Nanobody mutations against a J domain-containing protein

The surface covered by the binder was a patch of helices and adjoining loops on a J domain-containing protein from Erythrobacteraceae, where nonpolar side chains lay among charged ones. The binder was a nanobody, a single antibody domain with three binding loops, CDR1 to CDR3. All structures and effects on binding here are a prediction model's presumably reasonable guesses, and none was measured.

Target sequence: MGRWPWEPAMSTREQALFRARRLLGVEARASRAEIIAAHRRLVAMVHPDKGGTNSQVHEANSARDLLLAELPAGVE

Starting nanobody: QVQLVESGGGLVQPGGSLRLSCVDSRSILSTRISNWYRQAPGKERELVAALTPGDVTIYADSVKGRFTISRDNAKNTVYLQMRDLKPEDTAVYYCNLMNLTTGRETPWGQGTQVTVSS

Backbone model:
């Protein structure tokens, strides 16, 4: 999606957060517990034993890590 | 409880194609796992295909390369395109949605019968 040159584009980090939330099916306000639960269920589905791939598992793990690191301190 | 409505089944010859549809006007497909299951007589219900909110597709080995799951969020519809159908694909096909954060799945609908027979 193009923007005028003077308009700020979504940053690389903002794009990564958007993709990570979409991957885990969580909202921006998702709690730590919700992120962990969604990740656990997604990995169970995309695991190679279920027809997924190691790359899909790695992607799910990266999404979890990014979202947990973005949480404010003390958010549960 | 919200049920999804399956349609598009029928009788088809081996090698044929069918496209199943699953409509849920009350749920947001973009935030749920979309699943297609099937149950043949005397067998347990099995997962056939799944589509994650992030557009990752998962298929049972028996259908990989022949079936394609997709969705249209604007129509609240999930599809299963089946090609190169075989007699062993004969079953009632069901769809549901799963919330990744809670594990809650929508209840089973009536399903749609697919019969592959010469």
């Amino acid at each position: 999606m193009g923007r005028w040159p003077w308009e700020p584009a979504m940053s690389t980090r903002e794009q990564a957060l958007f993709r990570a939330r979409r991957l885990l099916g969580v909202e921006a306000r998702a709690s730590r517990a919700e992120i962990i639960a969604a990740h656990r269920r997604l990995v169970a589905m995309v695991h190679p034993d279920k027809g997924g791939t190691n790359s899909q598992v790695h992607e799910a793990n990266s999404a979890r890590d990014l979202l947990l690191a973005e949480l404010p301190a003390g958010v549960e | 409880q919200v049920q999804l409505v399956e349609s598009g089944g029928g009788l088809v010859q081996p090698g044929g194609s069918l496209r199943l549809s699953c409509v849920d006007s009350r749920s947001i497909l973009s935030t749920r796992i979309s699943n297609w299951y099937r149950q043949a007589p005397g067998k347990e219900r099995e997962l056939v295909a799944a589509l994650t909110p992030g557009d990752v597709t998962i298929y049972a080995d028996s259908v990989k390369g022949r079936f394609t799951i997709s969705r249209d969020n604007a129509k609240n519809t999930v599809y299963l395109q089946m090609r190169d159908l075989k007699p062993e694909d004969t079953a009632v096909y069901y769809c549901n949605l799963m919330n990744l954060t809670t594990g809650r799945e929508t209840p089973w609908g009536q399903g749609t019968q697919v019969t592959v027979s010469s």

Residues are numbered sequentially along each chain, without an antibody numbering scheme. Mutations were always in the nanobody, and each candidate was built on the running best and compared with it.

The first candidate changed glycine 54 to aspartate in CDR2 and was inferior by the score. The glycine had only grazed the target's Arg22 and Leu23. A carboxylate might have paired with that arginine, but the model could not place this variant reliably, so no contacts could explain the result. The starting design stayed the running best.

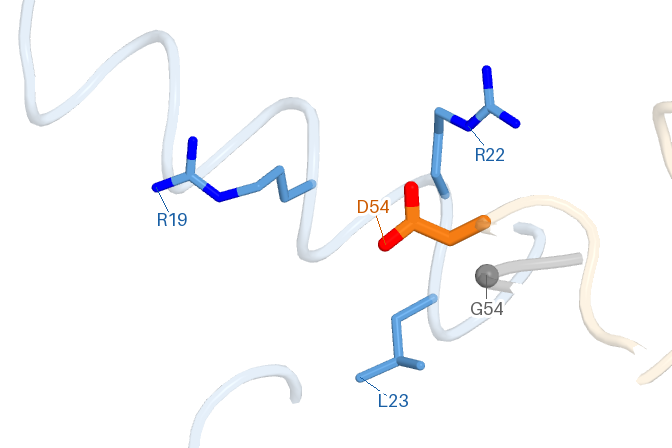
Glycine 54 to aspartate near target Arg19, Arg22 and Leu23, with the old residue in gray, the new in orange and the target in blue. The close-ups each come from a single predicted structure, whose polar contacts are dashed; only those that persist from model to model count as bonds in the text.

Mutating threonine 31 to leucine in CDR1 made the nanobody much more likely to bind, by the model. Threonine had hardly reached the target's Gly25, whereas leucine rested against it. Glycine leaves its backbone exposed, and a longer nonpolar side chain probably covered that surface better. This candidate became the running best.

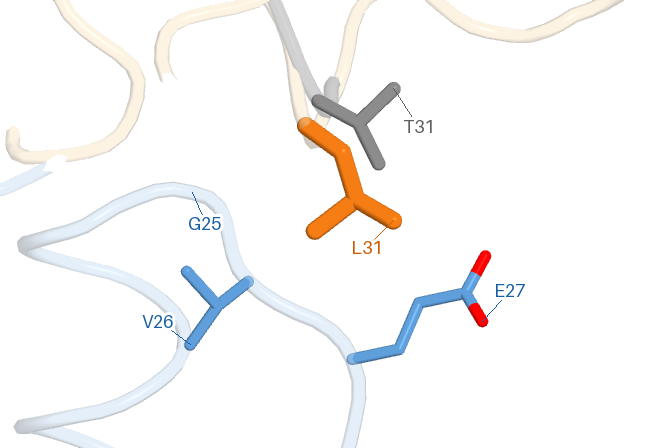
Threonine 31 to leucine beside target Gly25, Val26 and Glu27.

Leucine 100 to valine, in CDR3, was far inferior by the score and was discarded. Leucine had nestled among the target's Leu24, Ala38, Arg41 and Leu42. Valine kept the backbone hydrogen bond to Arg41 but packed only against Gly25 and Ala38. Being one carbon shorter, it apparently could not reach the two target leucines.

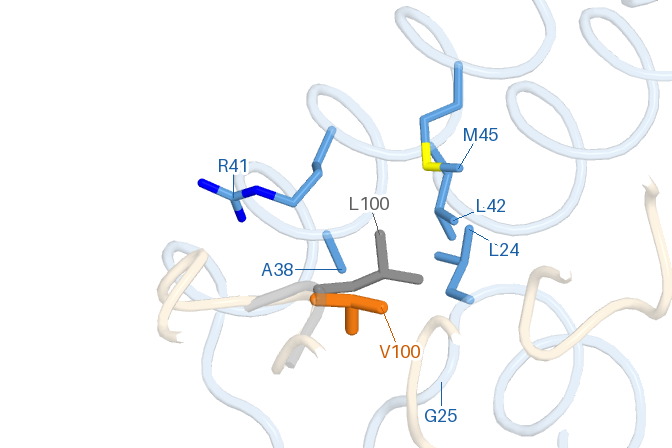
Leucine 100 to valine among target Leu24, Gly25, Ala38, Arg41 and Leu42.

With glycine 54 changed to alanine, the model judged binding much less likely, and glycine stayed. The new methyl group did pack against the target's Leu23. Since aspartate had also lost here, the loop may have needed the backbone angles or close approach that glycine allows.

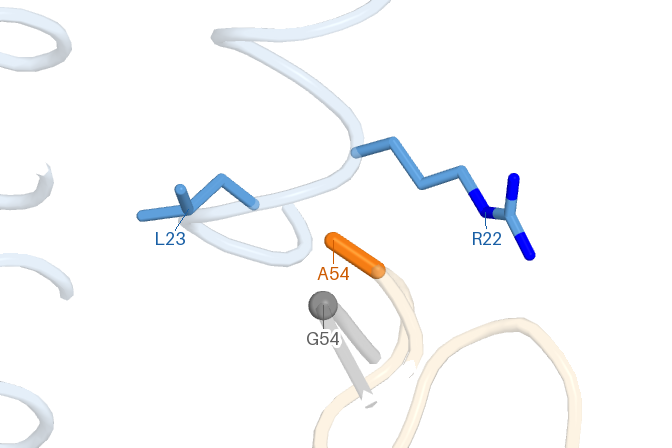
Glycine 54 to alanine next to target Arg22 and Leu23.

The next candidate, threonine 52 to valine in CDR2, proved far inferior by the score and was dropped. Both residues leaned on the target's Leu42, so the contacts did not explain the difference. Valine has a methyl where threonine has a hydroxyl, and that hydroxyl perhaps helped hold the loop in shape.

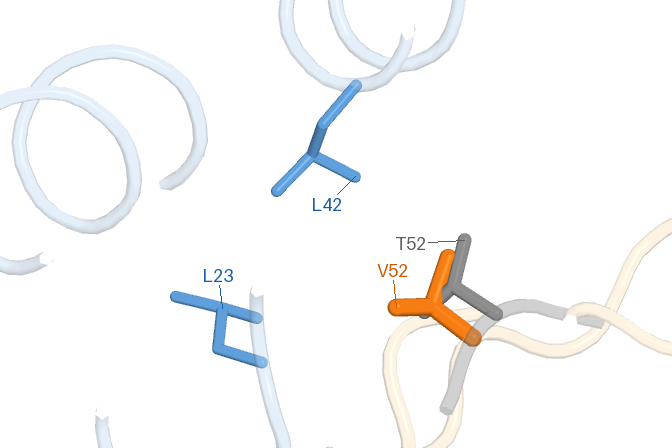
Threonine 52 to valine near target Leu23 and Leu42.

Leucine 31 to tyrosine and leucine 100 to asparagine, made together, left the nanobody less likely to bind, by the model. Tyrosine found no stable contact in place of the one with the target's Gly25. Asparagine hydrogen-bonded to Arg41 and to the backbones of Leu24 and Ala38, and packed on Gly25 and Ala38, but gave up leucine's packing against Leu24, Arg41 and Leu42. The binder's Thr101 gained a hydrogen bond to the Glu27 backbone, while its Thr102 lost a backbone bond to Arg41. The new polar contacts seemingly did not repay the lost packing, though the blame could not be divided. Neither mutation was kept.

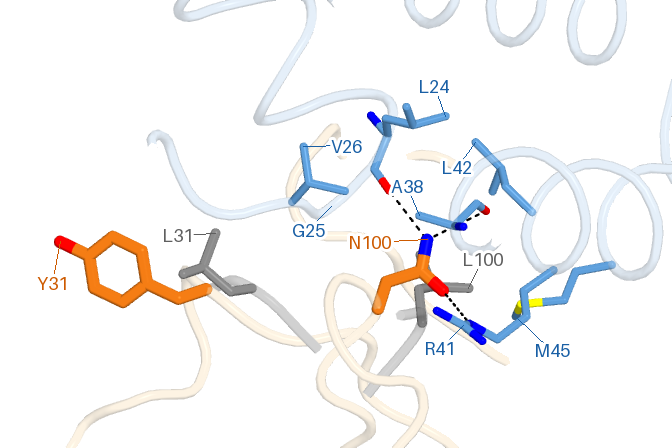
Leucine 31 to tyrosine and leucine 100 to asparagine, with target Leu24, Gly25, Ala38, Arg41 and Leu42.

By the score, leucine 31 to serine was far inferior. Serine only brushed the target's Gly25, and the binder's Ile58 lost its contact with Met45. Like the original threonine, this small polar residue seemed too short to cover the target loop, and leucine remained.

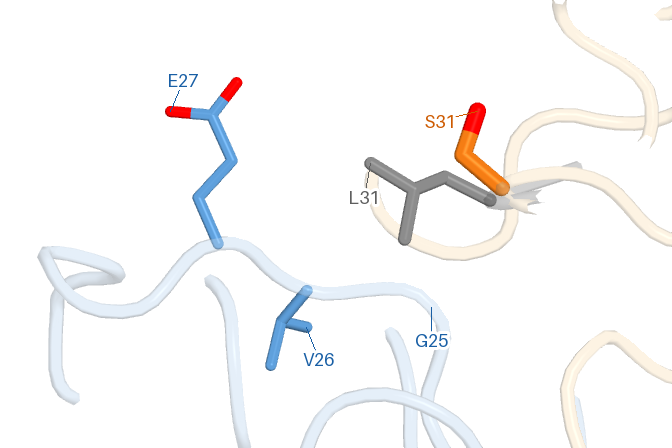
Leucine 31 to serine beside target Gly25, Val26 and Glu27.

Changing proline 53 to threonine in CDR2 gave a candidate much less likely to bind, by the model. Proline had packed against the target's Arg22 and Gly25 and made a backbone hydrogen bond to Arg22. Threonine bonded to the backbones of Arg22, Leu23 and Gly25, but packed only on Gly25. Proline's ring restricts the backbone, and that stiffness may have been worth more than extra hydrogen bonds. Proline was retained.

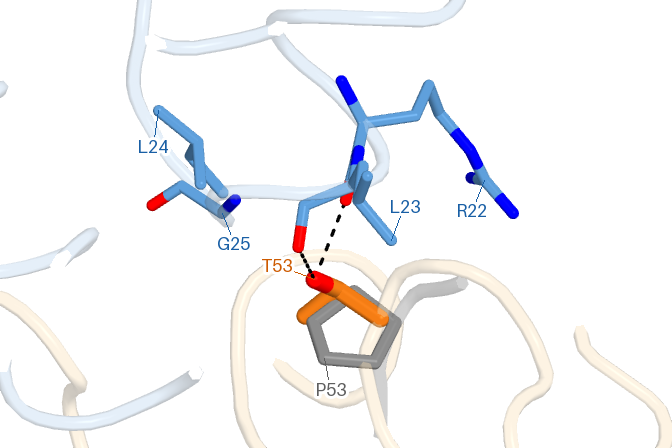
Proline 53 to threonine along target Arg22, Leu23, Leu24 and Gly25.

Glycine 103 to alanine, in CDR3, came out far inferior by the score and was set aside. Alanine pressed against the target's Arg41, which glycine had scarcely met, while the neighboring Thr102 lost its backbone hydrogen bond to that arginine. The methyl may have nudged the loop out of position.

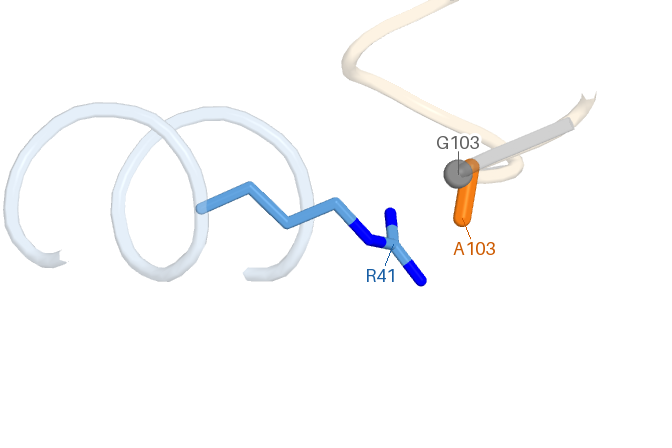
Glycine 103 to alanine beside target Arg41.

When leucine 100 was changed to tryptophan, binding became much less likely, by the model. No reliable arrangement of the complex emerged. The double ring was plausibly too large for the space between the target's Leu24, Ala38, Arg41 and Leu42, and the running best stood.

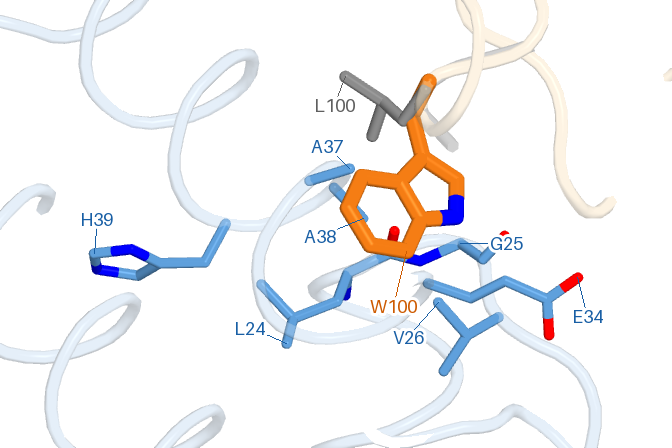
Leucine 100 to tryptophan, overlaid on the earlier design's pose near target Leu24, Gly25, Glu34 and Ala38.

Alanine 50 to phenylalanine, in CDR2, was superior by the score. Alanine had been almost out of reach of the target's Met45, and the ring now lay against it, a common pairing for methionine's flexible, sulfur-containing side chain. The binder's Met98 also gained packing on Arg41 and Met45. These gains apparently outweighed the loss of Ile58's contact with Met45 and Thr102's backbone bond to Arg41. The candidate took over as the running best.

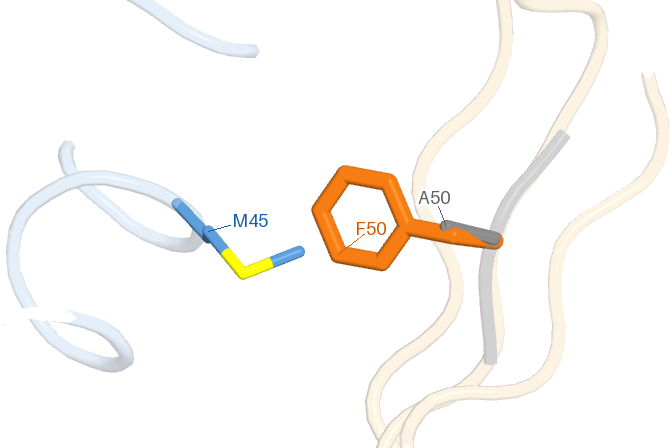
Alanine 50 to phenylalanine beside target Met45.

Glycine 54 to histidine made binding much less likely, by the model, and was not kept. As with aspartate, the complex could not be modelled with confidence. Acidic, small and aromatic replacements had now all lost, suggesting that this spot near the target's Arg22 and Leu23 suited having no side chain.

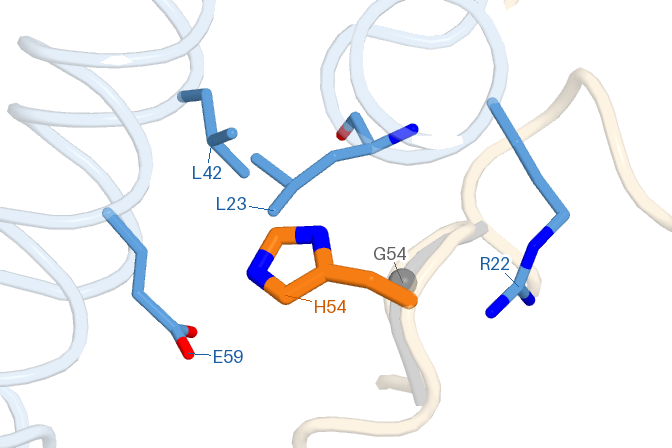
Glycine 54 to histidine, overlaid on the earlier design's pose near target Arg22, Leu23, Leu42 and Glu59.

The candidate with phenylalanine 50 changed to leucine was far inferior by the score. It yielded no dependable binding geometry to compare with the ring's contact on the target's Met45. Nonpolar character alone seemed insufficient, and the ring's reach or flat face may have mattered. Phenylalanine stayed.

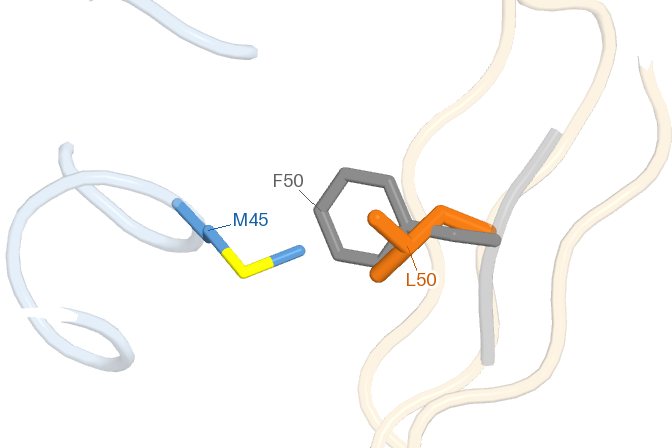
Phenylalanine 50 to leucine, overlaid on the earlier design's pose beside target Met45.

Leucine 100 to valine, repeated in the design carrying Phe50, was again much less likely to bind, by the model. Leucine had been packing against the target's Ala38, Arg41 and Leu42, and this time the valine variant could not be placed confidently at all. The shorter side chain presumably left the site underfilled, and leucine was kept.

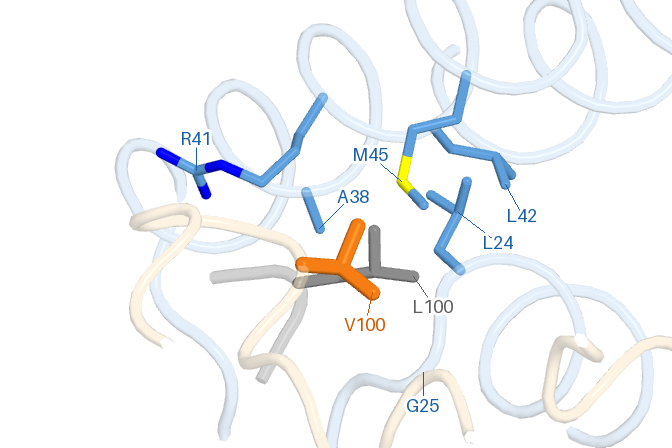
Leucine 100 to valine, overlaid on the earlier design's pose among target Leu24, Ala38, Arg41 and Leu42.

Isoleucine 33 to valine in CDR1, combined with asparagine 99 to arginine in CDR3, was superior by the score. Valine preserved isoleucine's packing on the target's Met45. Asparagine had lightly touched Arg41, and arginine made no lasting contact with the target. The contacts did not account for the gain, and neither mutation could be credited alone. Both entered the running best.

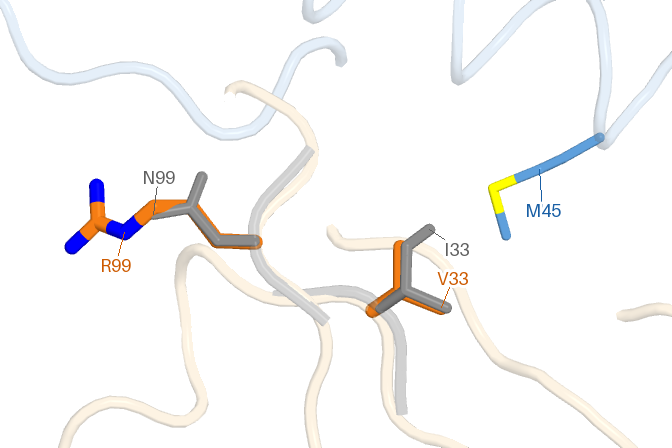
Isoleucine 33 to valine and asparagine 99 to arginine, shown with target Met45.

Proline 53 to glutamate together with isoleucine 58 to leucine, both in CDR2, made binding less likely, by the model. Glutamate kept the backbone bond to the target's Arg22 and added packing and a salt bridge there, but lost proline's contact with Gly25. Leucine held on to Gly51 but not Val46. Elsewhere, the binder's Leu31 gained Val26 and Glu27, its Phe50 gained Val46, and its framework Arg71 no longer sat near the like-charged Arg22. However, Thr52 came away from Leu42 and Val56 from Val46. Lost CDR2 packing may have outweighed the better charge pairing, though either mutation could have been responsible. Both were discarded.

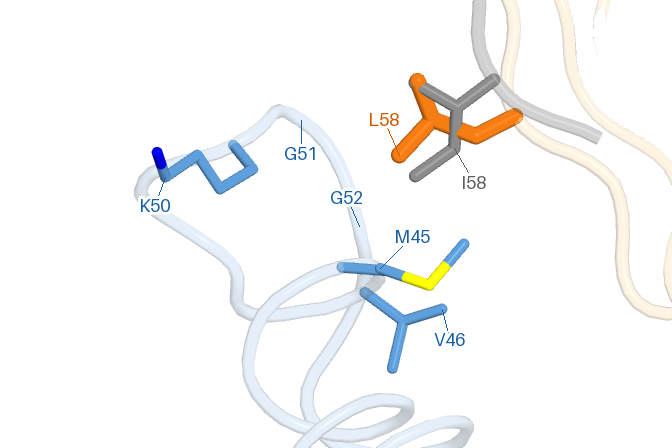
Isoleucine 58 to leucine near target Met45, Val46, Lys50 and Gly51.

The overall best design therefore carried threonine 31 to leucine, isoleucine 33 to valine, alanine 50 to phenylalanine and asparagine 99 to arginine. It was far superior to the starting nanobody by the score, and its interface was predicted with confidence.

Final nanobody: QVQLVESGGGLVQPGGSLRLSCVDSRSILSLRVSNWYRQAPGKERELVAFLTPGDVTIYADSVKGRFTISRDNAKNTVYLQMRDLKPEDTAVYYCNLMRLTTGRETPWGQGTQVTVSS

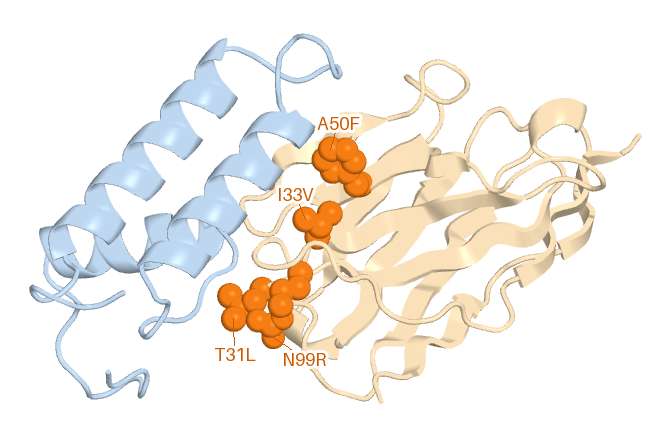
The final complex, with the target in pale blue, the binder in pale orange and the side chains that differ from the start as orange spheres.

For this target, the predictions favored well-fitted nonpolar side chains. The binder's position 100 called for leucine, set among the target's Leu24, Ala38, Arg41 and Leu42 with a backbone bond to Arg41. The target's Gly25 was best covered by Leu31 alongside Pro53, and its Met45 by an aromatic ring at 50, flanked by Val33 and Met98. The binder's Thr52 on Leu42, Val56 and Ile58 on Val46, and Thr101 on Glu34 filled out the interface. The predictions argued against adding side chains at the binder's Gly54 or Gly103, removing the hydroxyl at 52, replacing Pro53, shrinking residue 31 or 50, resizing residue 100, and trading close packing for extra hydrogen bonds or a salt bridge.